# Tuning a nanobody against a bacterial DUF4258 domain-containing protein

Target sequence: MRFVFARERDGRVHFRKRHPEVTVREVKEVFEFRMVIQPTYGGAWKGIGHSRARRFLVVIFKWGKTKDSVLILTAYPAKRSHVEVYLRSTGGIR

Starting nanobody, numbered sequentially along the chain: DVQLVESGGGLVQPGGSLRLSCAASESISSINNMAWYRQGPGEQRELVAVIARVSSTGYADSVKGRFTISRDNAKNMVYLLMSNLRPEDTAVYYCNRPGDSPWGQGTQVTVSS

The predicted pose of the binder on its target:
Amino acid sequence: MRFVFARERDGRVHFRKRHPEVTVREVKEVFEFRMVIQPTYGGAWKGIGHSRARRFLVVIFKWGKTKDSVLILTAYPAKRSHVEVYLRSTGGIR
Amino acid sequence: DVQLVESGGGLVQPGGSLRLSCAASESISSINNMAWYRQGPGEQRELVAVIARVSSTGYADSVKGRFTISRDNAKNMVYLLMSNLRPEDTAVYYCNRPGDSPWGQGTQVTVSS
């Protein structure tokens, strides 16, 4: 899977501006495990999942314009309510 | 390029069920994302369901709870099980990888009393 990250004009990955604690690597890792995927505003999708180290994240993305790709719009640490949705939906399975 | 052929459409009454099939020309086991789209008369094509290789699924709000996407890697198939069908589900349904073109012929689903 290829990842395209939305960027600031200076080339920085957009979500890093407000969420410097979240790494590009962690965001990619979310797609390696089970996610809860829901539609959201602007034709985008919300993925609730976790990094390899089990850090829960919310990733806002669009399906990419090329096959097997995604455009990452933003990402941030999950709140308790997101984690509860994930666990309820997956039965605690990753 | 993988080629995808849709089938299983038909005429059904409201509340009915159909299973759509998508036959792939090559192995889908390495393909991360497969999706079903639909296009109603005069409408733009919309994504209704997506399935990732690790069995993550996503649904449009209009079909959530009624449609189930699945994949069978051994048979090179993707399925869309549609239940409790409504007249507004009437459309040509297409299977594709997100971001891929060209599109197949699709399969017509008509829900009419």
């Amino acid at each position: 899977m290829r990842f395209v990250f939305a960027r600031e004009r200076d080339g920085r990955v957009h979500f890093r501006k407000r969420h410097p604690e979240v790494t590009v690597r962690e965001v990619k890792e979310v797609f390696e495990f089970r996610m809860v995927i829901q539609p959201t505003y602007g034709g985008a999708w919300k993925g609730i999942g976790h990094s390899r180290a089990r850090r829960f994240l919310v990733v806002i993305f669009k399906w990419g314009k090329t096959k097997d790709s995604v455009l990452i719009l933003t990402a941030y640490p999950a709140k308790r309510s997101h984690v509860e949705v994930y666990l309820r939906s997956t039965g605690g399975i990753r | 390029d993988v080629q995808l052929v849709e089938s299983g459409g038909g005429l059904v009454q409201p509340g009915g069920s159909l299973r759509l099939s998508c036959a792939a020309s090559e192995s889908i086991s390495s393909i991360n994302n497969m999706a079903w789209y639909r296009q109603g008369p005069g409408e733009q094509r919309e994504l209704v369901a997506v399935i990732a290789r690790v069995s993550s699924t996503g649904y449009a709000d209009s079909v959530k709870g009624r449609f189930t996407i699945s994949r069978d890697n051994a048979k090179n198939m993707v399925y869309l099980l549609m239940s409790n069908l409504r007249p507004e589900d009437t459309a040509v349904y297409y299977c594709n990888r997100p971001g891929d073109s060209p599109w197949g012929q699709g399969t017509q689903v008509t829900v009419s009393s």

Every structure and effect described here is a prediction, and none rests on a binding measurement.

## Around the target's W63

Q: Is the predicted effect of the binder mutation P98Y on affinity enhancing, neutral, or detrimental?

A: Detrimental. In the starting nanobody, our first parent sequence, P98 in CDR3 rests against the target's W63. The tyrosine candidate cannot be placed reliably, so its contacts are unknown. Proline's compact, rigid ring may suit the flat tryptophan while also shaping the loop.

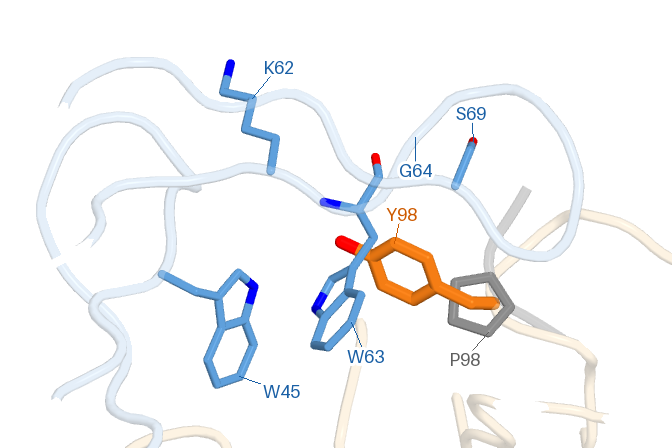
P98Y laid onto the parent's pose, with the old side chain gray, the new one orange, and target W45, K62, W63, G64 and S69 blue. Only one of the repeated predictions is pictured each time, with dashes for its possible hydrogen bonds; the text counts only contacts that most of the models share.

Q: Does N33Y/P98Y reduce the binder's predicted affinity for the target?

A: Yes, it reduces it sharply. The binder's N33, in CDR1, shares target W63 with P98, and with both replaced no dependable binding position emerges. The pair fares worse than P98Y alone, suggesting that tyrosine at 33 adds a cost, at least in this combination.

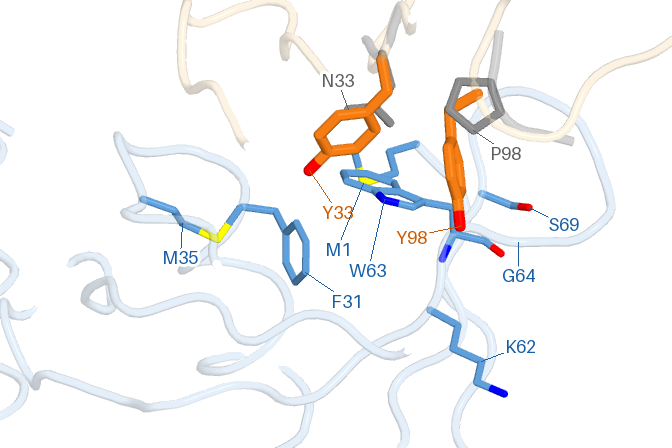
N33Y/P98Y laid onto the parent's pose, near target M1, F31, M35 and W63.

Q: Does V50Y impair predicted binding?

A: Yes, severely. V50 in CDR2 also lies against target W63, and this candidate's placement is uncertain too. A small, branched valine probably fits a space that cannot take a long phenol side chain. The parent sequence stays unchanged.

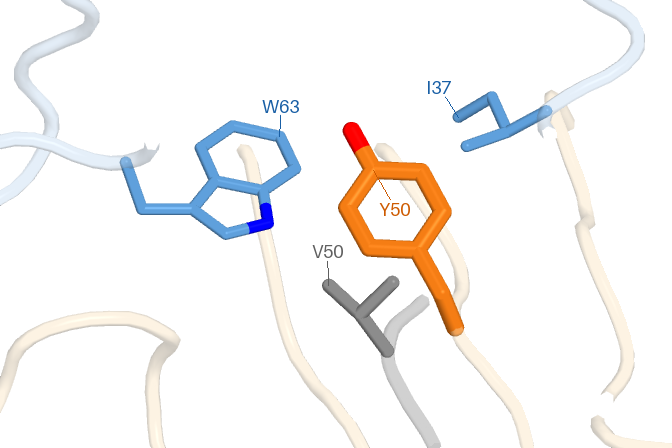
V50Y beside target I37 and W63.

## Near the target's R34 and D68

Q: How would you classify the computed effect of S55G on affinity: enhancing, neutral, or detrimental?

A: Strongly enhancing. This CDR2 position only grazes target R34, both before and after, so contacts do not explain the gain. Glycine allows backbone angles that serine disfavors, which may relax the loop. S55G enters the parent sequence.

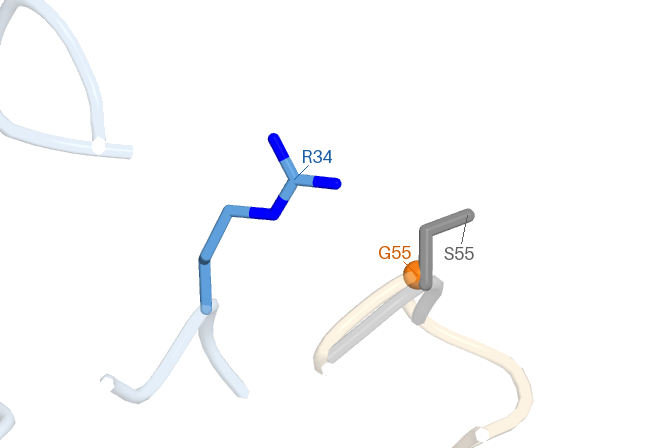
S55G beside target R34.

Q: Does N32W/A52S lower the modelled affinity?

A: No, it raises it. In CDR1, N32 sits against target M1 and D68 and hydrogen-bonds to the latter. W32 keeps both neighbors, with a backbone hydrogen bond to D68, and its broad ring plausibly covers the methionine better. CDR2 position 52 makes no lasting contact in either form.

Elsewhere, binder V54 gains packing against target E32 and F33, and binder R97 forms a salt bridge with target D68. Neither mutation can be credited alone, and both are carried forward.

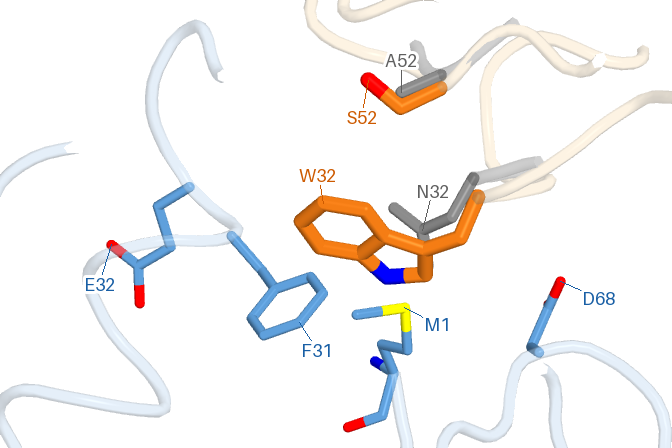
N32W/A52S with target M1, F31, E32 and D68.

## Across the CDR loops

Q: Is D100E expected to impair binding?

A: Yes, binding is predicted to suffer. Aspartate and glutamate at this CDR3 position both lean on target K67 and carry the same charge, so the contacts offer no clear cause. Glutamate's extra length and flexibility may fit less well.

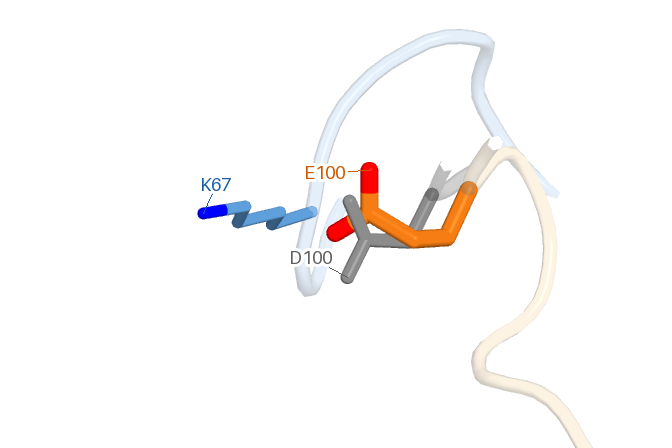
D100E beside target K67.

Q: Is G58S/G99S enhancing, neutral, or detrimental for predicted affinity?

A: Highly detrimental. In the parent sequence, G58 in CDR2 brushes target I37 and W45, while G99 in CDR3 skims the target loop from G64 to K67. The candidate finds no convincing docked arrangement. An added side chain could crowd the interface or alter a loop, but the two effects cannot be separated.

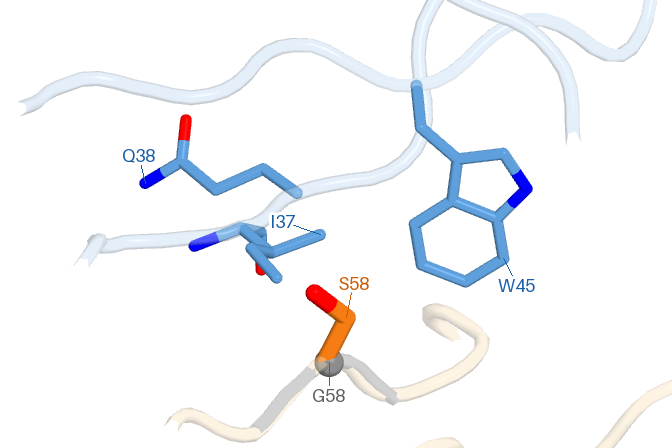
G58S laid onto the parent's pose, with target I37, Q38 and W45.

Q: Does V54G/D100G reduce the computed affinity?

A: Yes, by a wide margin. V54 in CDR2 nestles against target E32 and F33, whereas glycine holds no steady contact. In CDR3, packing against target K67 dwindles to a light touch. Binder S56 also loses contact with target I37, although binder T57 gains a backbone hydrogen bond to it. That bond apparently cannot make up for two missing side chains.

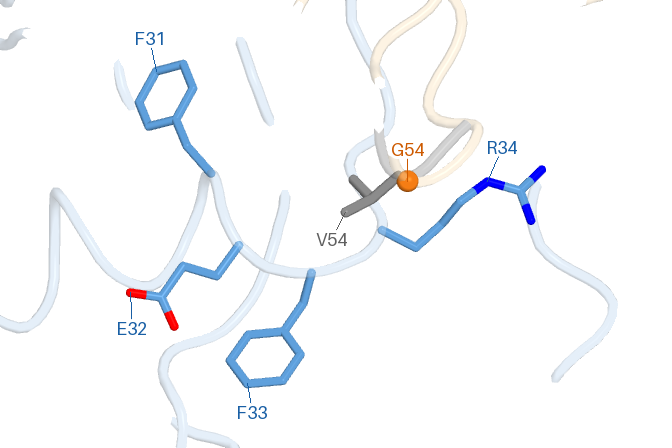
V54G with target F31, E32, F33 and R34.

Q: Does Y59G/R97H impair binding in the prediction?

A: Yes, badly. Y59 in CDR2 only lightly meets target I37, P39 and W45. R97 in CDR3 lies against target K67, despite their like charges, and pairs with target D68. The candidate's contacts are unresolved, but a shorter, mostly neutral histidine would struggle to keep that salt bridge. Losing the tyrosine ring may contribute as well.

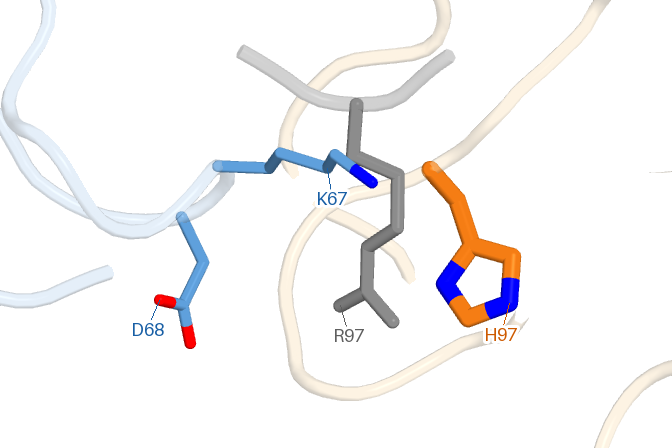
R97H with target K67 and D68.

Q: Which describes the modelled effect of G55S/T57N on affinity: enhancing, neutral, or detrimental?

A: Detrimental, and greatly so. Both CDR2 residues make only glancing contact in the parent sequence, G55 with target R34 and T57 with target M35 and I37. No trustworthy complex emerges for the candidate. Undoing the favorable S55G probably explains some of the loss, leaving the role of T57N open.

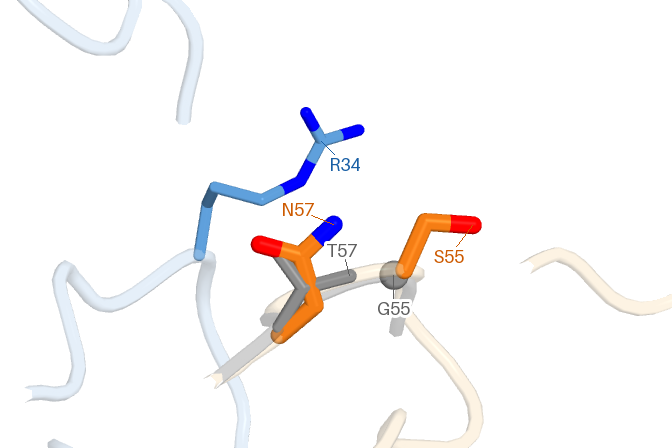
G55S/T57N laid onto the parent's pose, beside target R34.

## CDR1 and the target's N-terminus

Q: Is W32A/Y59W predicted to reduce affinity?

A: Yes, steeply. Alanine removes the CDR1 ring that covers target M1 and D68, while tryptophan enlarges a CDR2 residue at the fringe of target I37, P39 and W45. With the candidate's position in doubt, lost packing and added crowding both remain possible causes.

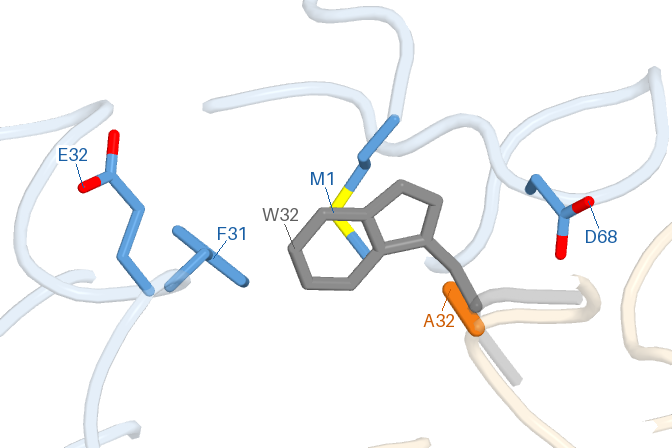
W32A with target M1, F31, E32 and D68.

Q: Does N33F impair the nanobody's modelled binding?

A: No, it improves it. Where the binder's N33 packs only against target W63, phenylalanine reaches target M1 and F31 too. Binder L47 also gains contact with W63, and binder T57 forms a backbone-to-backbone hydrogen bond with target I37.

A nonpolar ring seems well matched to this methionine and aromatic cluster. The earlier tyrosine may have suffered from its hydroxyl group, though it came with P98Y and in a different parent. N33F joins the parent sequence.

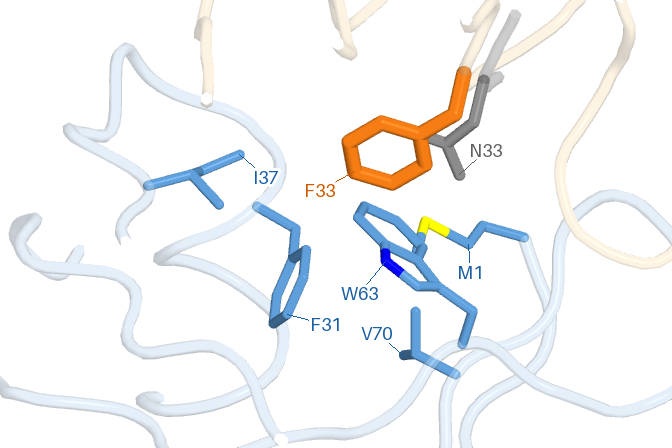
N33F with target M1, F31, I37, W63 and V70.

Q: Would you call W32N/G99I enhancing, neutral, or detrimental for expected affinity?

A: Detrimental. Asparagine at 32 scarcely reaches target M1 and D68, and the backbone hydrogen bond disappears. I99 in CDR3 settles along target G64 through K67, and binder F33 picks up target I37, but binder D100 loses its packing against K67. The losses seem to outweigh the new contacts, though neither mutation is isolated here.

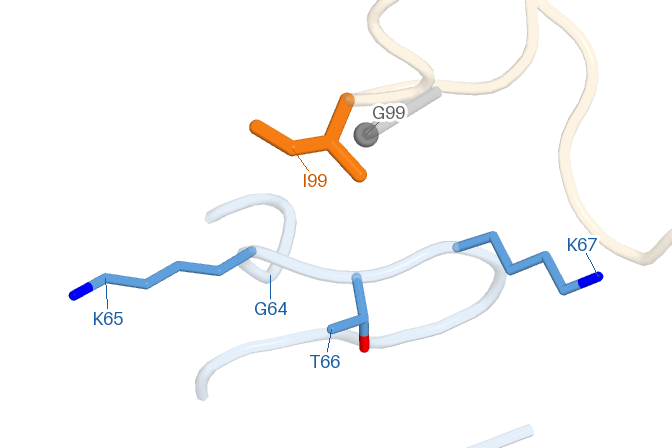
G99I with target G64, K65, T66 and K67.

## Along the target's loops

Q: Does S56N reduce the predicted affinity?

A: Yes, it reduces it. S56 in CDR2 sits against target M35 and hydrogen-bonds to its backbone. Asparagine keeps both interactions, adding a bond to the backbone of target F33 and packing against target R34. However, binder V54 loses target E32 and F33, and binder D1 loses its salt bridge with target K67. The larger residue may win local contacts by shifting the overall fit.

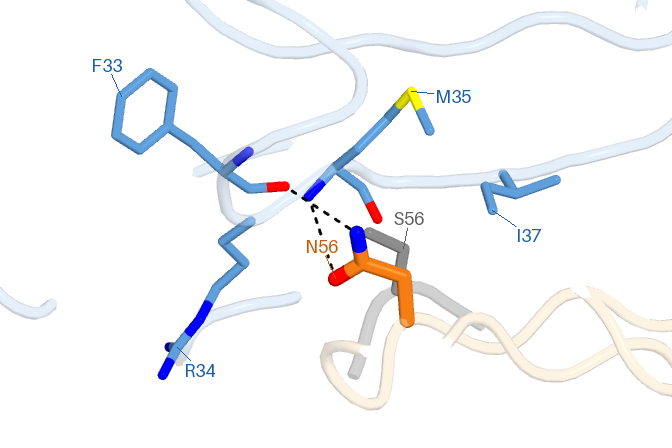
S56N with target F33, R34, M35 and I37.

Q: Does G99L impair computed binding?

A: No; it is left about intact. Glycine's faint contact with target G64 through K67 gives way to leucine resting on target W63. This CDR3 position appears to have room for a hydrophobic side chain without profiting from it, and the parent sequence keeps glycine.

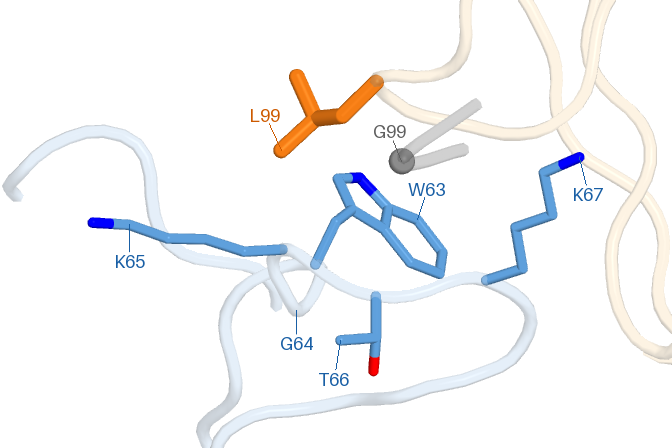
G99L with target W63, G64, K65, T66 and K67.

Q: Is the predicted effect of I31N on affinity enhancing, neutral, or detrimental?

A: Neutral. I31 in CDR1 hardly meets target D68, whereas asparagine hydrogen-bonds to it, and binder F33 adds a backbone bond to the same residue. Meanwhile, the salt bridges from binder D1 to target K67 and binder R97 to target D68 disappear. These polar gains and losses may roughly cancel, and the mutation is not kept.

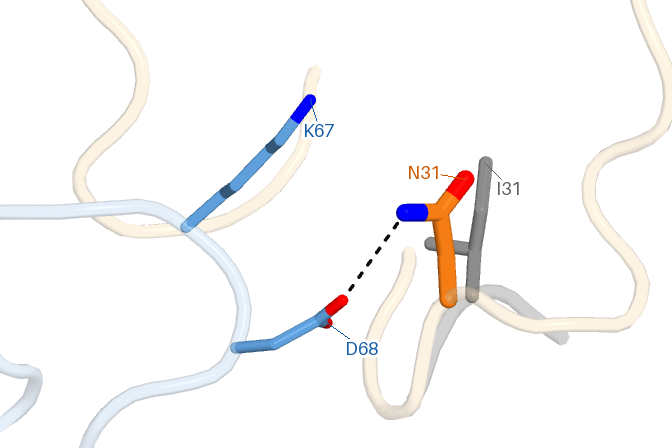
I31N with target K67 and D68.

## The whole interface

The best design carries N32W/N33F/A52S/S55G. It is predicted to bind far better than the start, and its interface is modelled with confidence.

Final sequence: DVQLVESGGGLVQPGGSLRLSCAASESISSIWFMAWYRQGPGEQRELVAVISRVGSTGYADSVKGRFTISRDNAKNMVYLLMSNLRPEDTAVYYCNRPGDSPWGQGTQVTVSS

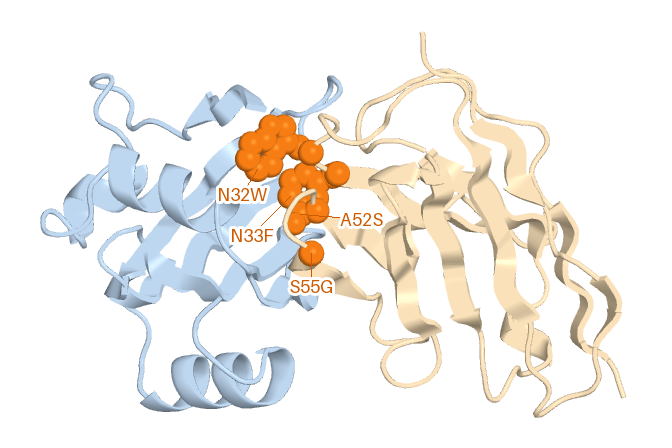
The final complex, with the target pale blue, the binder pale orange, and side chains that differ from the start as orange spheres.

The predictions favor a binder that surrounds target W63 with well-fitted nonpolar side chains: phenylalanine at 33, framework leucine at 47, valine at 50 and proline at 98. Beside them, the favored design lays tryptophan at 32 against target M1 and D68.

In CDR2, they favor flexible glycine at 55 and a small hydrogen-bonding serine at 56 against target M35. Alongside these, binder V54 covers target E32 and F33, and the backbone of binder T57 pairs with target I37. Charged residues meet the target's charged loop, with binder D1 and D100 at K67 and binder R97 bridging to D68.

The predictions disfavor tyrosine at binder positions 50 and 98, serine at 55, asparagine at 56 and glutamate at 100. Shrinking W32, V54, R97 or D100, or replacing T57, G58 or Y59, also looks risky, although that evidence comes from paired mutations. Positions 31 and 99 tolerate some change, but a new contact appears worthwhile only when the rest of the interface holds its fit.